Substitutions in a nanobody directed at a DUF6455 family protein

The target was a DUF6455 family protein from an unclassified Actibacterium, possibly a single domain of it.

Target sequence: MFGFAKLEEHGKLVDKMADAVGVDLDEMEQRGELSLEAREDLVKRCVGCADTCDCQQYLAQTPPGSAEAAPDYCLNRDAFAAMRGAKG

Starting nanobody, numbered sequentially like the target: QVQLVESGGGLVQAGGSLRLSCAASGYTFSLLIVGWFRQAPGKEREGVAAMMWSEDFPLYADSVKGRFTISRDKGKNTVYLQMDSLKPEDTATYYCAALDRRRRRGPEYHWGQGTQVTVSS

In silico complex, binder last:
Amino acid sequence: MFGFAKLEEHGKLVDKMADAVGVDLDEMEQRGELSLEAREDLVKRCVGCADTCDCQQYLAQTPPGSAEAAPDYCLNRDAFAAMRGAKG
Amino acid sequence: QVQLVESGGGLVQAGGSLRLSCAASGYTFSLLIVGWFRQAPGKEREGVAAMMWSEDFPLYADSVKGRFTISRDKGKNTVYLQMDSLKPEDTATYYCAALDRRRRRGPEYHWGQGTQVTVSS
């Protein structure tokens, strides 16, 4: 998968994982709690992930807001946890 | 409406350099992926370079790594492709592309008209 499509795929995975753990990235960005650069860092980190298939299967079974934490293999797990705490 | 306009193509000798520009207008700048594609006659369009608009994280096709550099100037709303050490096999029409990941009904792709790059041996 070439770079343009890879960035698109991982962007979708980041957005869906945030939704699953109840983090509204759009709202955080609007409130100044998340810069665009920081939001795109989530995508950069996700591109380094080796478990894309597991991530996609997990997200297909996980409604928005239904998870308290991202799976252990998610490279953004700690970032999402911090964002959940900030909403607090 | 988003519009992309490429410029900077031309005829250059092998080993030479060109810099392509892609001016964007009519746009929102959140969550954009920008990039360059190319298509030679009789071949499928292939990706060359891509990056995110806000994060400086470029990705390249193996065939151009070390020779091509993608960049952008946020103040000018312009994406660039610096092409060094050009080879005849780089001859193609080069297209600028942008993808807005935030679009409500799914991603929306935008393409420029293309600019011709011809590398003579």
């Amino acid at each position: 998968m070439f770079g343009f499509a890879k960035l698109e795929e991982h962007g979708k995975l980041v957005d869906k994982m945030a939704d699953a753990v109840g983090v509204d990235l759009d709202e955080m960005e609007q409130r100044g709690e998340l810069s665009l650069e920081a939001r795109e860092d989530l995508v950069k980190r996700c591109v380094g992930c080796a478990d894309t298939c597991d991530c996609q299967q997990y997200l297909a079974q996980t409604p928005p807001g239904s998870a308290e934490a991202a799976p252990d293999y998610c490279l953004n797990r700690d970032a999402f946890a911090a964002m959940r705490g900030a909403k607090g | 409406q988003v519009q992309l306009v490429e410029s900077g193509g031309g005829l250059v000798q092998a080993g030479g350099s060109l810099r392509l520009s892609c001016a964007a207008s009519g746009y929102t700048f959140s969550l954009l992926i920008v990039g360059w594609f190319r298509q030679a006659p009789g071949k499928e369009r292939e990706g060359v370079a891509a990056m995110m608009w806000s994060e400086d994280f470029p990705l390249y096709a193996d065939s151009v790594k070390g020779r091509f550099t993608i960049s952008r100037d946020k103040g000018k709303n312009t994406v660039y492709l610096q092409m060094d050490s050009l080879k005849p096999e780089d001859t193609a029409t080069y297209y600028c592309a942008a993808l807005d990941r935030r679009r409500r009904r799914g991603p929306e792709y935008h393409w420029g008209q293309g600019t011709q790059v011809t590398v003579s041996s």

All structures and binding effects described here were predicted by computation, and none was measured.

The first step combined Ser30→Gly in CDR1 with Arg102→Tyr in CDR3, and its predicted consequence was weaker binding than in the starting design. Ser30 had rested against the target's Leu36, whereas Arg102 had no stable partner. The variant could not be placed reliably on the target, and neither substitution could be blamed individually.

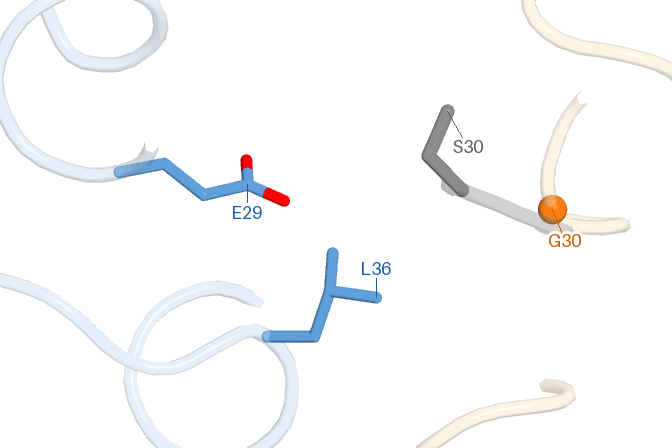
Ser30→Gly overlaid on the earlier pose near target Glu29 and Leu36, with the old side chain gray, the new one orange and target residues blue. Only one of the repeated predictions is pictured each time, with dashes for its possible hydrogen bonds; only those that persist from model to model count as bonds in the text.

With Arg102→Pro alone, predicted affinity fell below that of the working design, still the starting sequence. No dependable pose emerged, and the arginine had no steady contact whose loss would explain the result. Proline may have constrained the loop, or the positive charge may have been useful near acidic target residues.

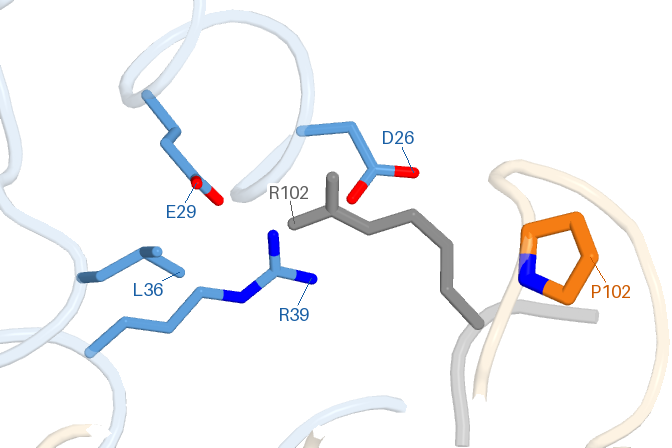
Arg102→Pro overlaid on the earlier pose, with target Asp26, Glu29, Leu36 and Arg39.

The Ser30→Asn variant was expected to bind less tightly than the working design. Its position on the target was uncertain, but the larger amide may have fitted poorly where serine had met the target's Leu36. Serine was retained.

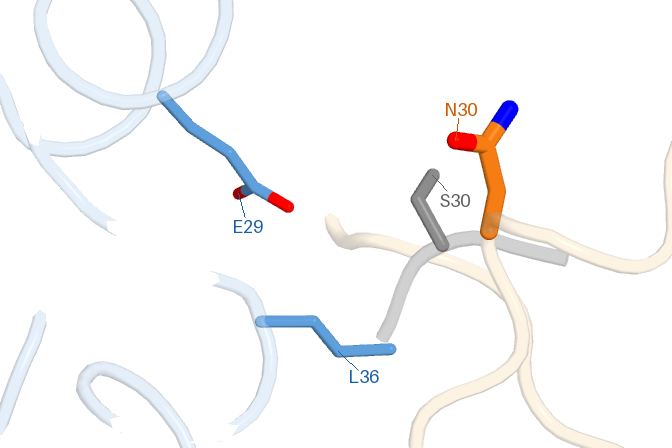
Ser30→Asn with target Glu29 and Leu36.

Modelling suggested that Gly35→Ser, in CDR1, greatly hindered recognition of the target. Gly35 had only grazed the target's Phe4, a ring surrounded by the nanobody's Ile33, Phe37, Ala50, Ala97, Leu99 and Tyr109. Although the variant gave no reliable pose, a plausible inference was that the absence of a side chain left room for this ring.

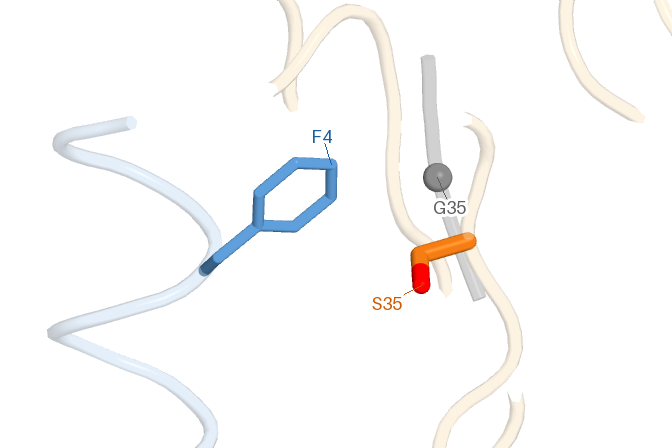
Gly35→Ser with target Phe4.

The predicted consequence of Leu31→Ile, also in CDR1, was weakened binding. Leucine had lain against the target's Arg39, and the variant could not be positioned with confidence. Isoleucine is similarly hydrophobic but branches nearer the backbone, so shape probably mattered here.

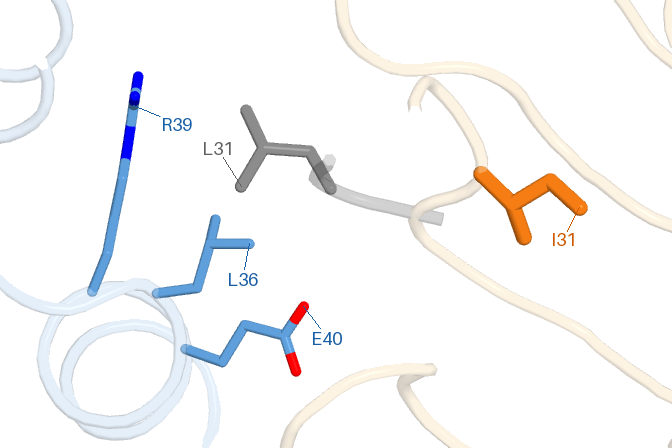
Leu31→Ile overlaid on the earlier pose, with target Leu36, Arg39 and Glu40.

When Ile33→Phe in CDR1 was paired with Glu55→Lys in CDR2, computed affinity diminished relative to the working design. Ile33 had fitted against the target's Phe4, Leu7 and Glu8, while Glu55 had engaged Glu40 but lay near the like charges of Glu37 and Asp41. The resulting pose was uncertain. An oversized ring at position 33 could have masked any benefit from the charge reversal.

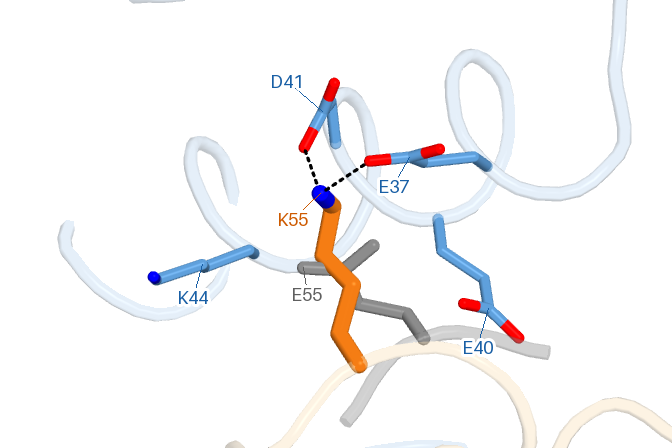
Glu55→Lys with target Glu37, Glu40, Asp41 and Lys44.

The Leu99→Phe variant, altered in CDR3, was predicted to hold the target less tightly. Leucine had been in contact with the target's Phe4 and Glu8. No trustworthy pose was obtained, but a larger, rigid ring may have crowded this site. The starting sequence remained the working design.

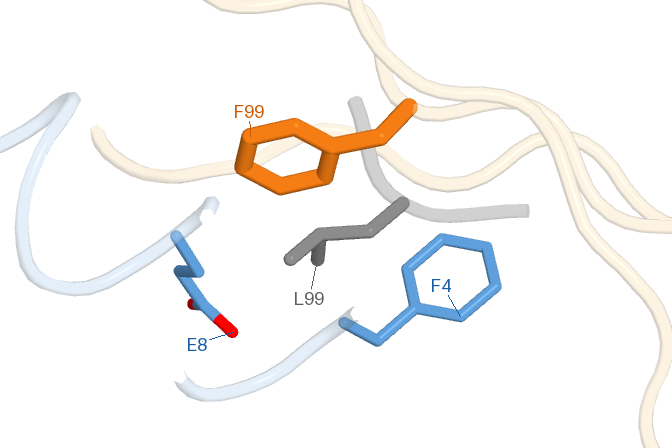
Leu99→Phe with target Phe4 and Glu8.

The model indicated that Ala50→Thr, in CDR2, enhanced recognition. Alanine had touched the target's Gly3 and Phe4, whereas threonine touched Phe2 and Phe4. The nanobody's Leu59 switched from Gly3 to Phe2, framework Phe37 reached Gly3, and framework Gly47 formed a backbone-to-backbone hydrogen bond with Phe2. The slightly larger side chain apparently seated the target's N-terminal loop better, and Thr50 was carried forward.

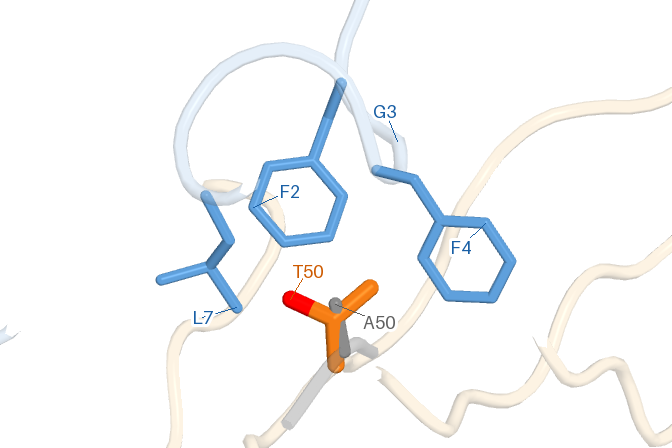
Ala50→Thr with target Phe2, Gly3, Phe4 and Leu7.

Introducing Val34→Asp in CDR1 together with Met52→Ile in CDR2 was predicted to weaken binding severely. Val34 had only brushed the target's Phe4, while Met52 had lain among Leu7, Glu40, Val43 and Lys44. The variant lacked a credible pose. Position 34 usually points into a nanobody's core, where a charge would be costly, although poor packing by Ile52 could also have contributed.

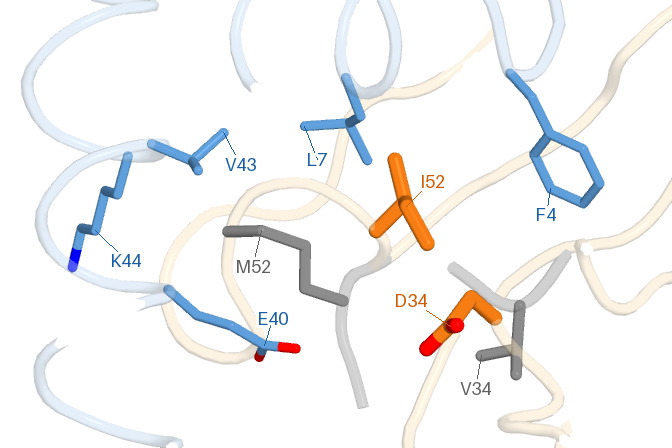
Met52→Ile and Val34→Asp overlaid on the earlier pose, with target Phe4, Leu7, Glu40, Val43 and Lys44.

With Ser54→Asn and Glu55→Asn in CDR2, predicted affinity rose above that of the working design. Asn54 kept serine's contacts with the target's Leu36 and Glu40, reached Glu37 and added a hydrogen bond to Glu40. Asn55 gave up the salt bridge that glutamate had by then formed with Lys44, but it hydrogen-bonded to the previously repelling Asp41 and to the backbone of Glu40. Elsewhere, the nanobody's Leu59 gained Lys6 and Ile33 lost Glu8. Neutral amides seemed to suit this acidic helix, and both were adopted, their separate contributions unresolved.

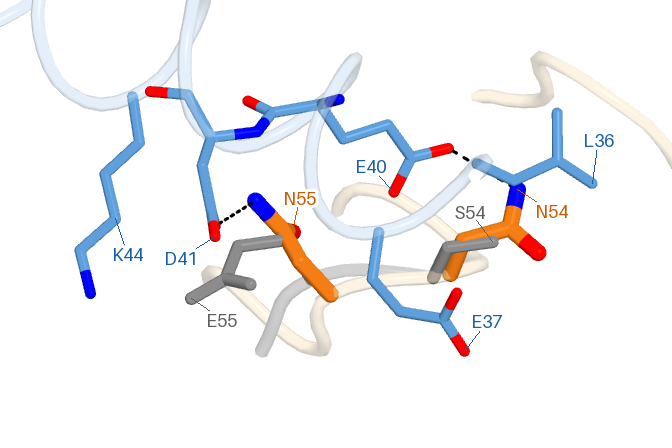
Glu55→Asn and Ser54→Asn with target Leu36, Glu37, Glu40, Asp41 and Lys44.

The Ala98→Gly variant, changed in CDR3, was expected to bind about as tightly as the working design. Both residues made only marginal contact with the target's Phe4, and a contact between the nanobody's Leu31 and the target's Leu36 disappeared. The methyl group appeared to matter little, and alanine stayed.

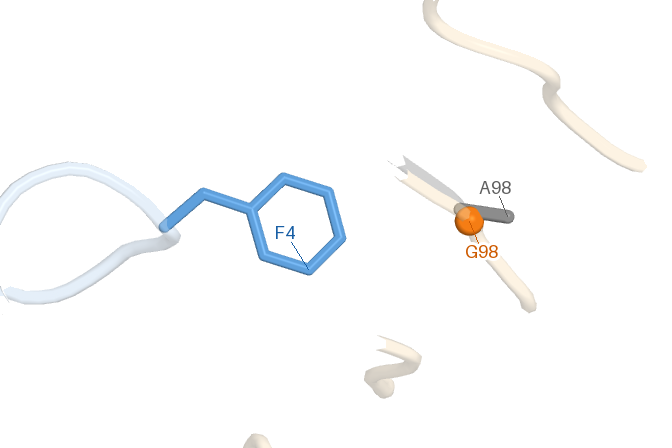
Ala98→Gly with target Phe4.

The calculations suggested that Phe57→Leu, in CDR2, hindered recognition. Phenylalanine had spanned the target's Leu7, Lys44 and Val47, whereas leucine no longer reached Leu7. The longer aromatic side chain was probably needed to cover this largely hydrophobic patch, and it was kept.

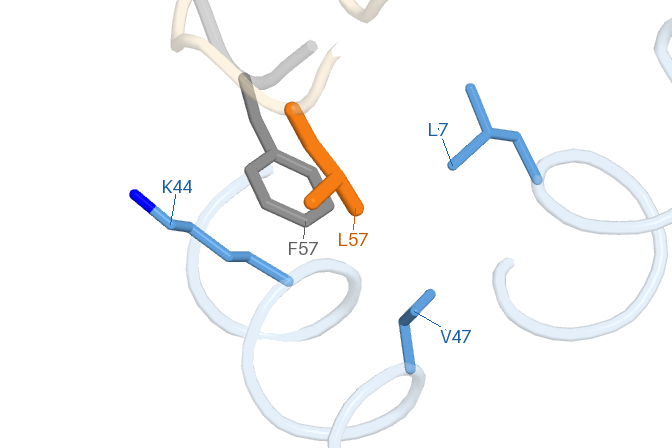
Phe57→Leu with target Leu7, Lys44 and Val47.

The computed consequence of Glu108→Lys, in CDR3, was stronger binding. Neither residue contacted the target consistently at this step, so direct contacts did not explain the gain. A more favorable long-range interaction with acidic target residues was one possibility. Lys108 entered the working design.

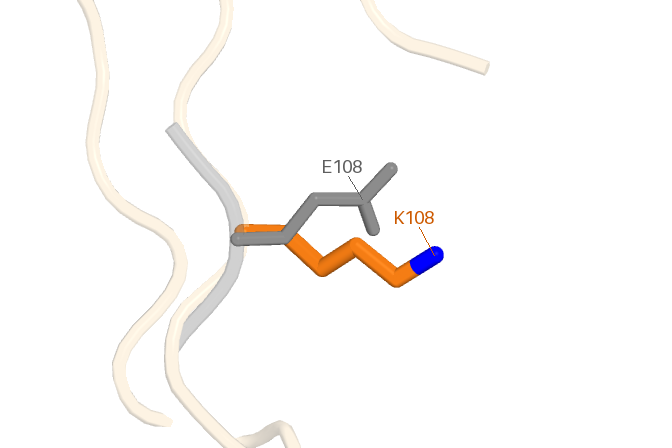
Glu108→Lys, with no target residue close enough to be drawn.

Predicted affinity improved when Met52→Leu and Pro58→Ala were made together in CDR2. Leucine retained methionine's contacts with the target's Leu7, Glu40 and Val43 but lost Lys44, and position 58 had no lasting contact in either form. A less flexible side chain at 52 or a freer backbone at 58 might have helped, but the contacts did not settle the matter. Both were carried forward.

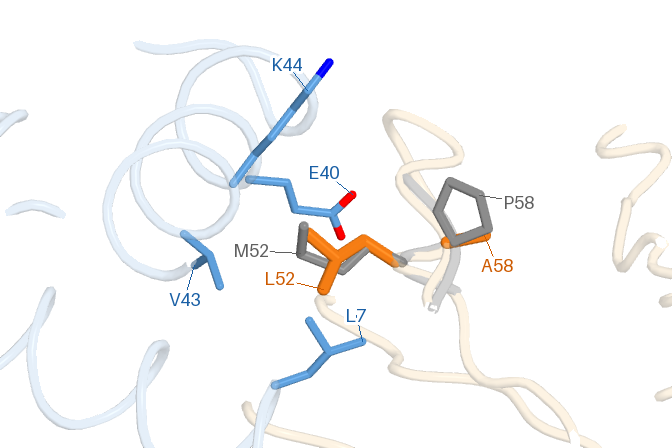
Met52→Leu and Pro58→Ala with target Leu7, Glu40, Val43 and Lys44.

The variant carrying Val34→Ala and Thr50→Ala was predicted to bind less tightly than the working design. Position 34 still only skimmed the target's Phe4. Ala50 and Leu59 shifted from the target's Phe2 back to Gly3, Phe37 lost Gly3, and the Gly47 hydrogen bond vanished. This reversal of the earlier rearrangement was consistent with a role for Thr50, though a cost from Ala34 could not be excluded.

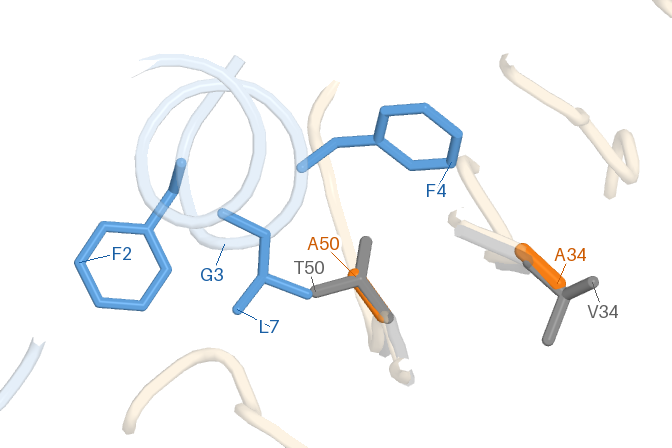
Thr50→Ala and Val34→Ala with target Phe2, Gly3, Phe4 and Leu7.

According to the model, Thr50→Ala combined with Asn55→Gly strongly impaired recognition. The Gly47 hydrogen bond and the Phe37 contact with the target's Gly3 were again lost. Gly55 kept only its backbone hydrogen bond to Glu40, forfeiting the other interactions with Glu40 and Asp41. The nanobody's Tyr109 gained packing against Glu8, but Leu31 left the target's Arg39, and Arg101 came near that like charge. Disturbing two regions at once may have accounted for the size of the loss.

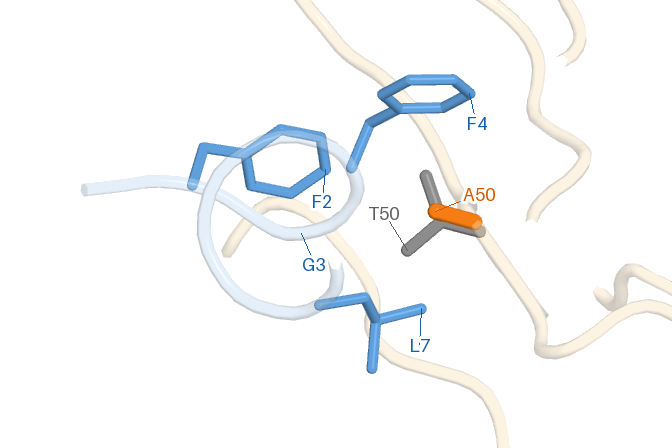
Thr50→Ala with target Phe2, Gly3, Phe4 and Leu7.

The predicted consequence of Asn54→Tyr was essentially unchanged binding. Tyrosine still lay against the target's Leu36, Glu37 and Glu40 and kept the backbone hydrogen bond, losing only the amide's bond to Glu40. That bond was therefore either dispensable or offset by the ring's packing. Asn54 remained in place.

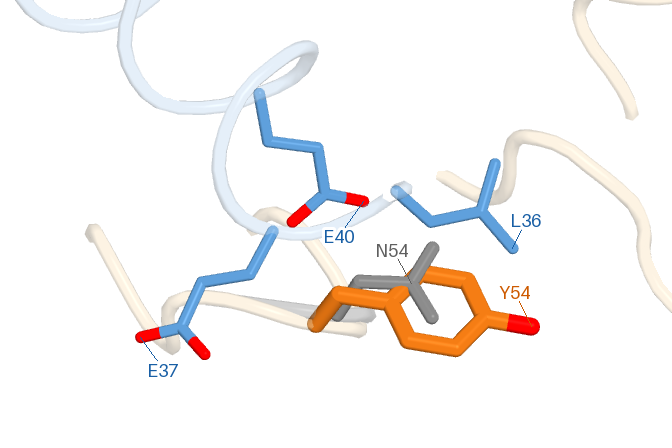
Asn54→Tyr with target Leu36, Glu37 and Glu40.

With Phe57→Arg and Leu59→Thr in CDR2, computed affinity dropped far below that of the working design. Phe57 had covered the target's Leu7, Lys44 and Val47, and Leu59 had met Phe2, Lys6 and Leu7. The variant had no well-defined pose. The pair probably stripped hydrophobic cover from Leu7 while placing a positive charge near Lys44.

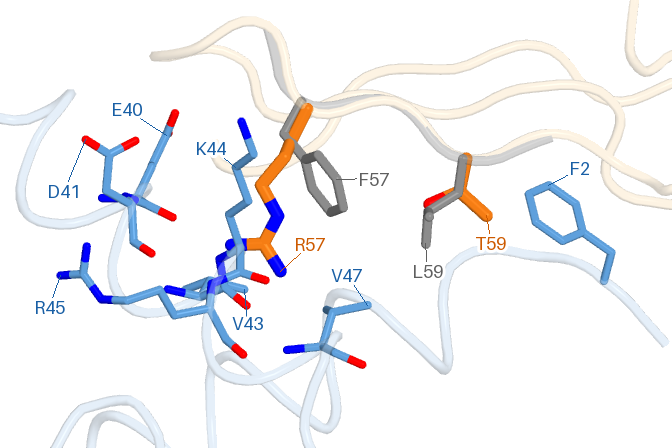
Leu59→Thr and Phe57→Arg overlaid on the earlier pose, with target residues including Phe2, Val43, Lys44 and Val47.

The variant combining Ile33→Phe and Gly35→Trp was expected to bind much less tightly. Ile33 had adjoined the target's Phe4, Leu7 and Glu8, and Gly35 had lain at the edge of Phe4. No convincing pose was found. Since even serine had been poorly tolerated at position 35, these large rings probably obstructed the space for Phe4.

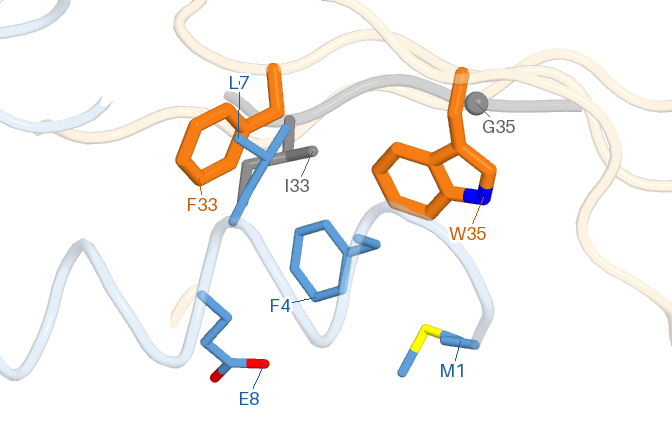
Ile33→Phe and Gly35→Trp with target Met1, Phe4, Leu7 and Glu8.

The best design overall carried Ala50→Thr, Met52→Leu, Ser54→Asn, Glu55→Asn, Pro58→Ala and Glu108→Lys. It was predicted to bind far better than the starting nanobody, and its interface was modelled with confidence.

Final sequence: QVQLVESGGGLVQAGGSLRLSCAASGYTFSLLIVGWFRQAPGKEREGVATMLWNNDFALYADSVKGRFTISRDKGKNTVYLQMDSLKPEDTATYYCAALDRRRRRGPKYHWGQGTQVTVSS

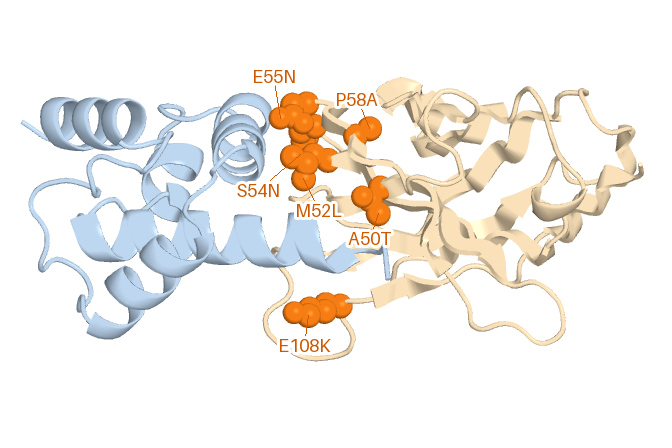
The final complex, with the target pale blue, the nanobody pale orange and side chains differing from the start as orange spheres.

Taken together, the predictions favored a binder that enclosed the target's Phe4 without crowding it. Ile33, Phe37, Ala97, Leu99 and Tyr109 lined this site, Gly35 appeared to leave the necessary room, and Thr50 supported an arrangement in which Gly47 bonded to the backbone of the target's Phe2. Beside it, the patch around the target's Leu7, Val43 and Val47 favored hydrophobic side chains, with leucine at nanobody positions 52 and 59 and an aromatic ring at 57. Ser30 and Leu31, near the target's Leu36 and Arg39, were preferred to the replacements tried.

Along the target's acidic Glu37, Glu40 and Asp41, the predictions favored a neutral hydrogen-bonding side chain at position 55, while 54 accepted asparagine or tyrosine. Positive residues completed the final model, in which the nanobody's Lys74, Arg101, Arg102 and Lys108 formed salt bridges with Glu37, Asp15, Glu29 and Glu8, respectively. The last two pairings had not been stable when those positions were varied, and lay near the like charges of the target's Arg39 and Lys12, so they were less certain. The predictions argued against added bulk at positions 35 and 99 and a smaller side chain at 57. On the evidence of paired substitutions only, they also disfavored a ring at 33, a charge at 34, glycine at 55 and polar residues at 57 and 59.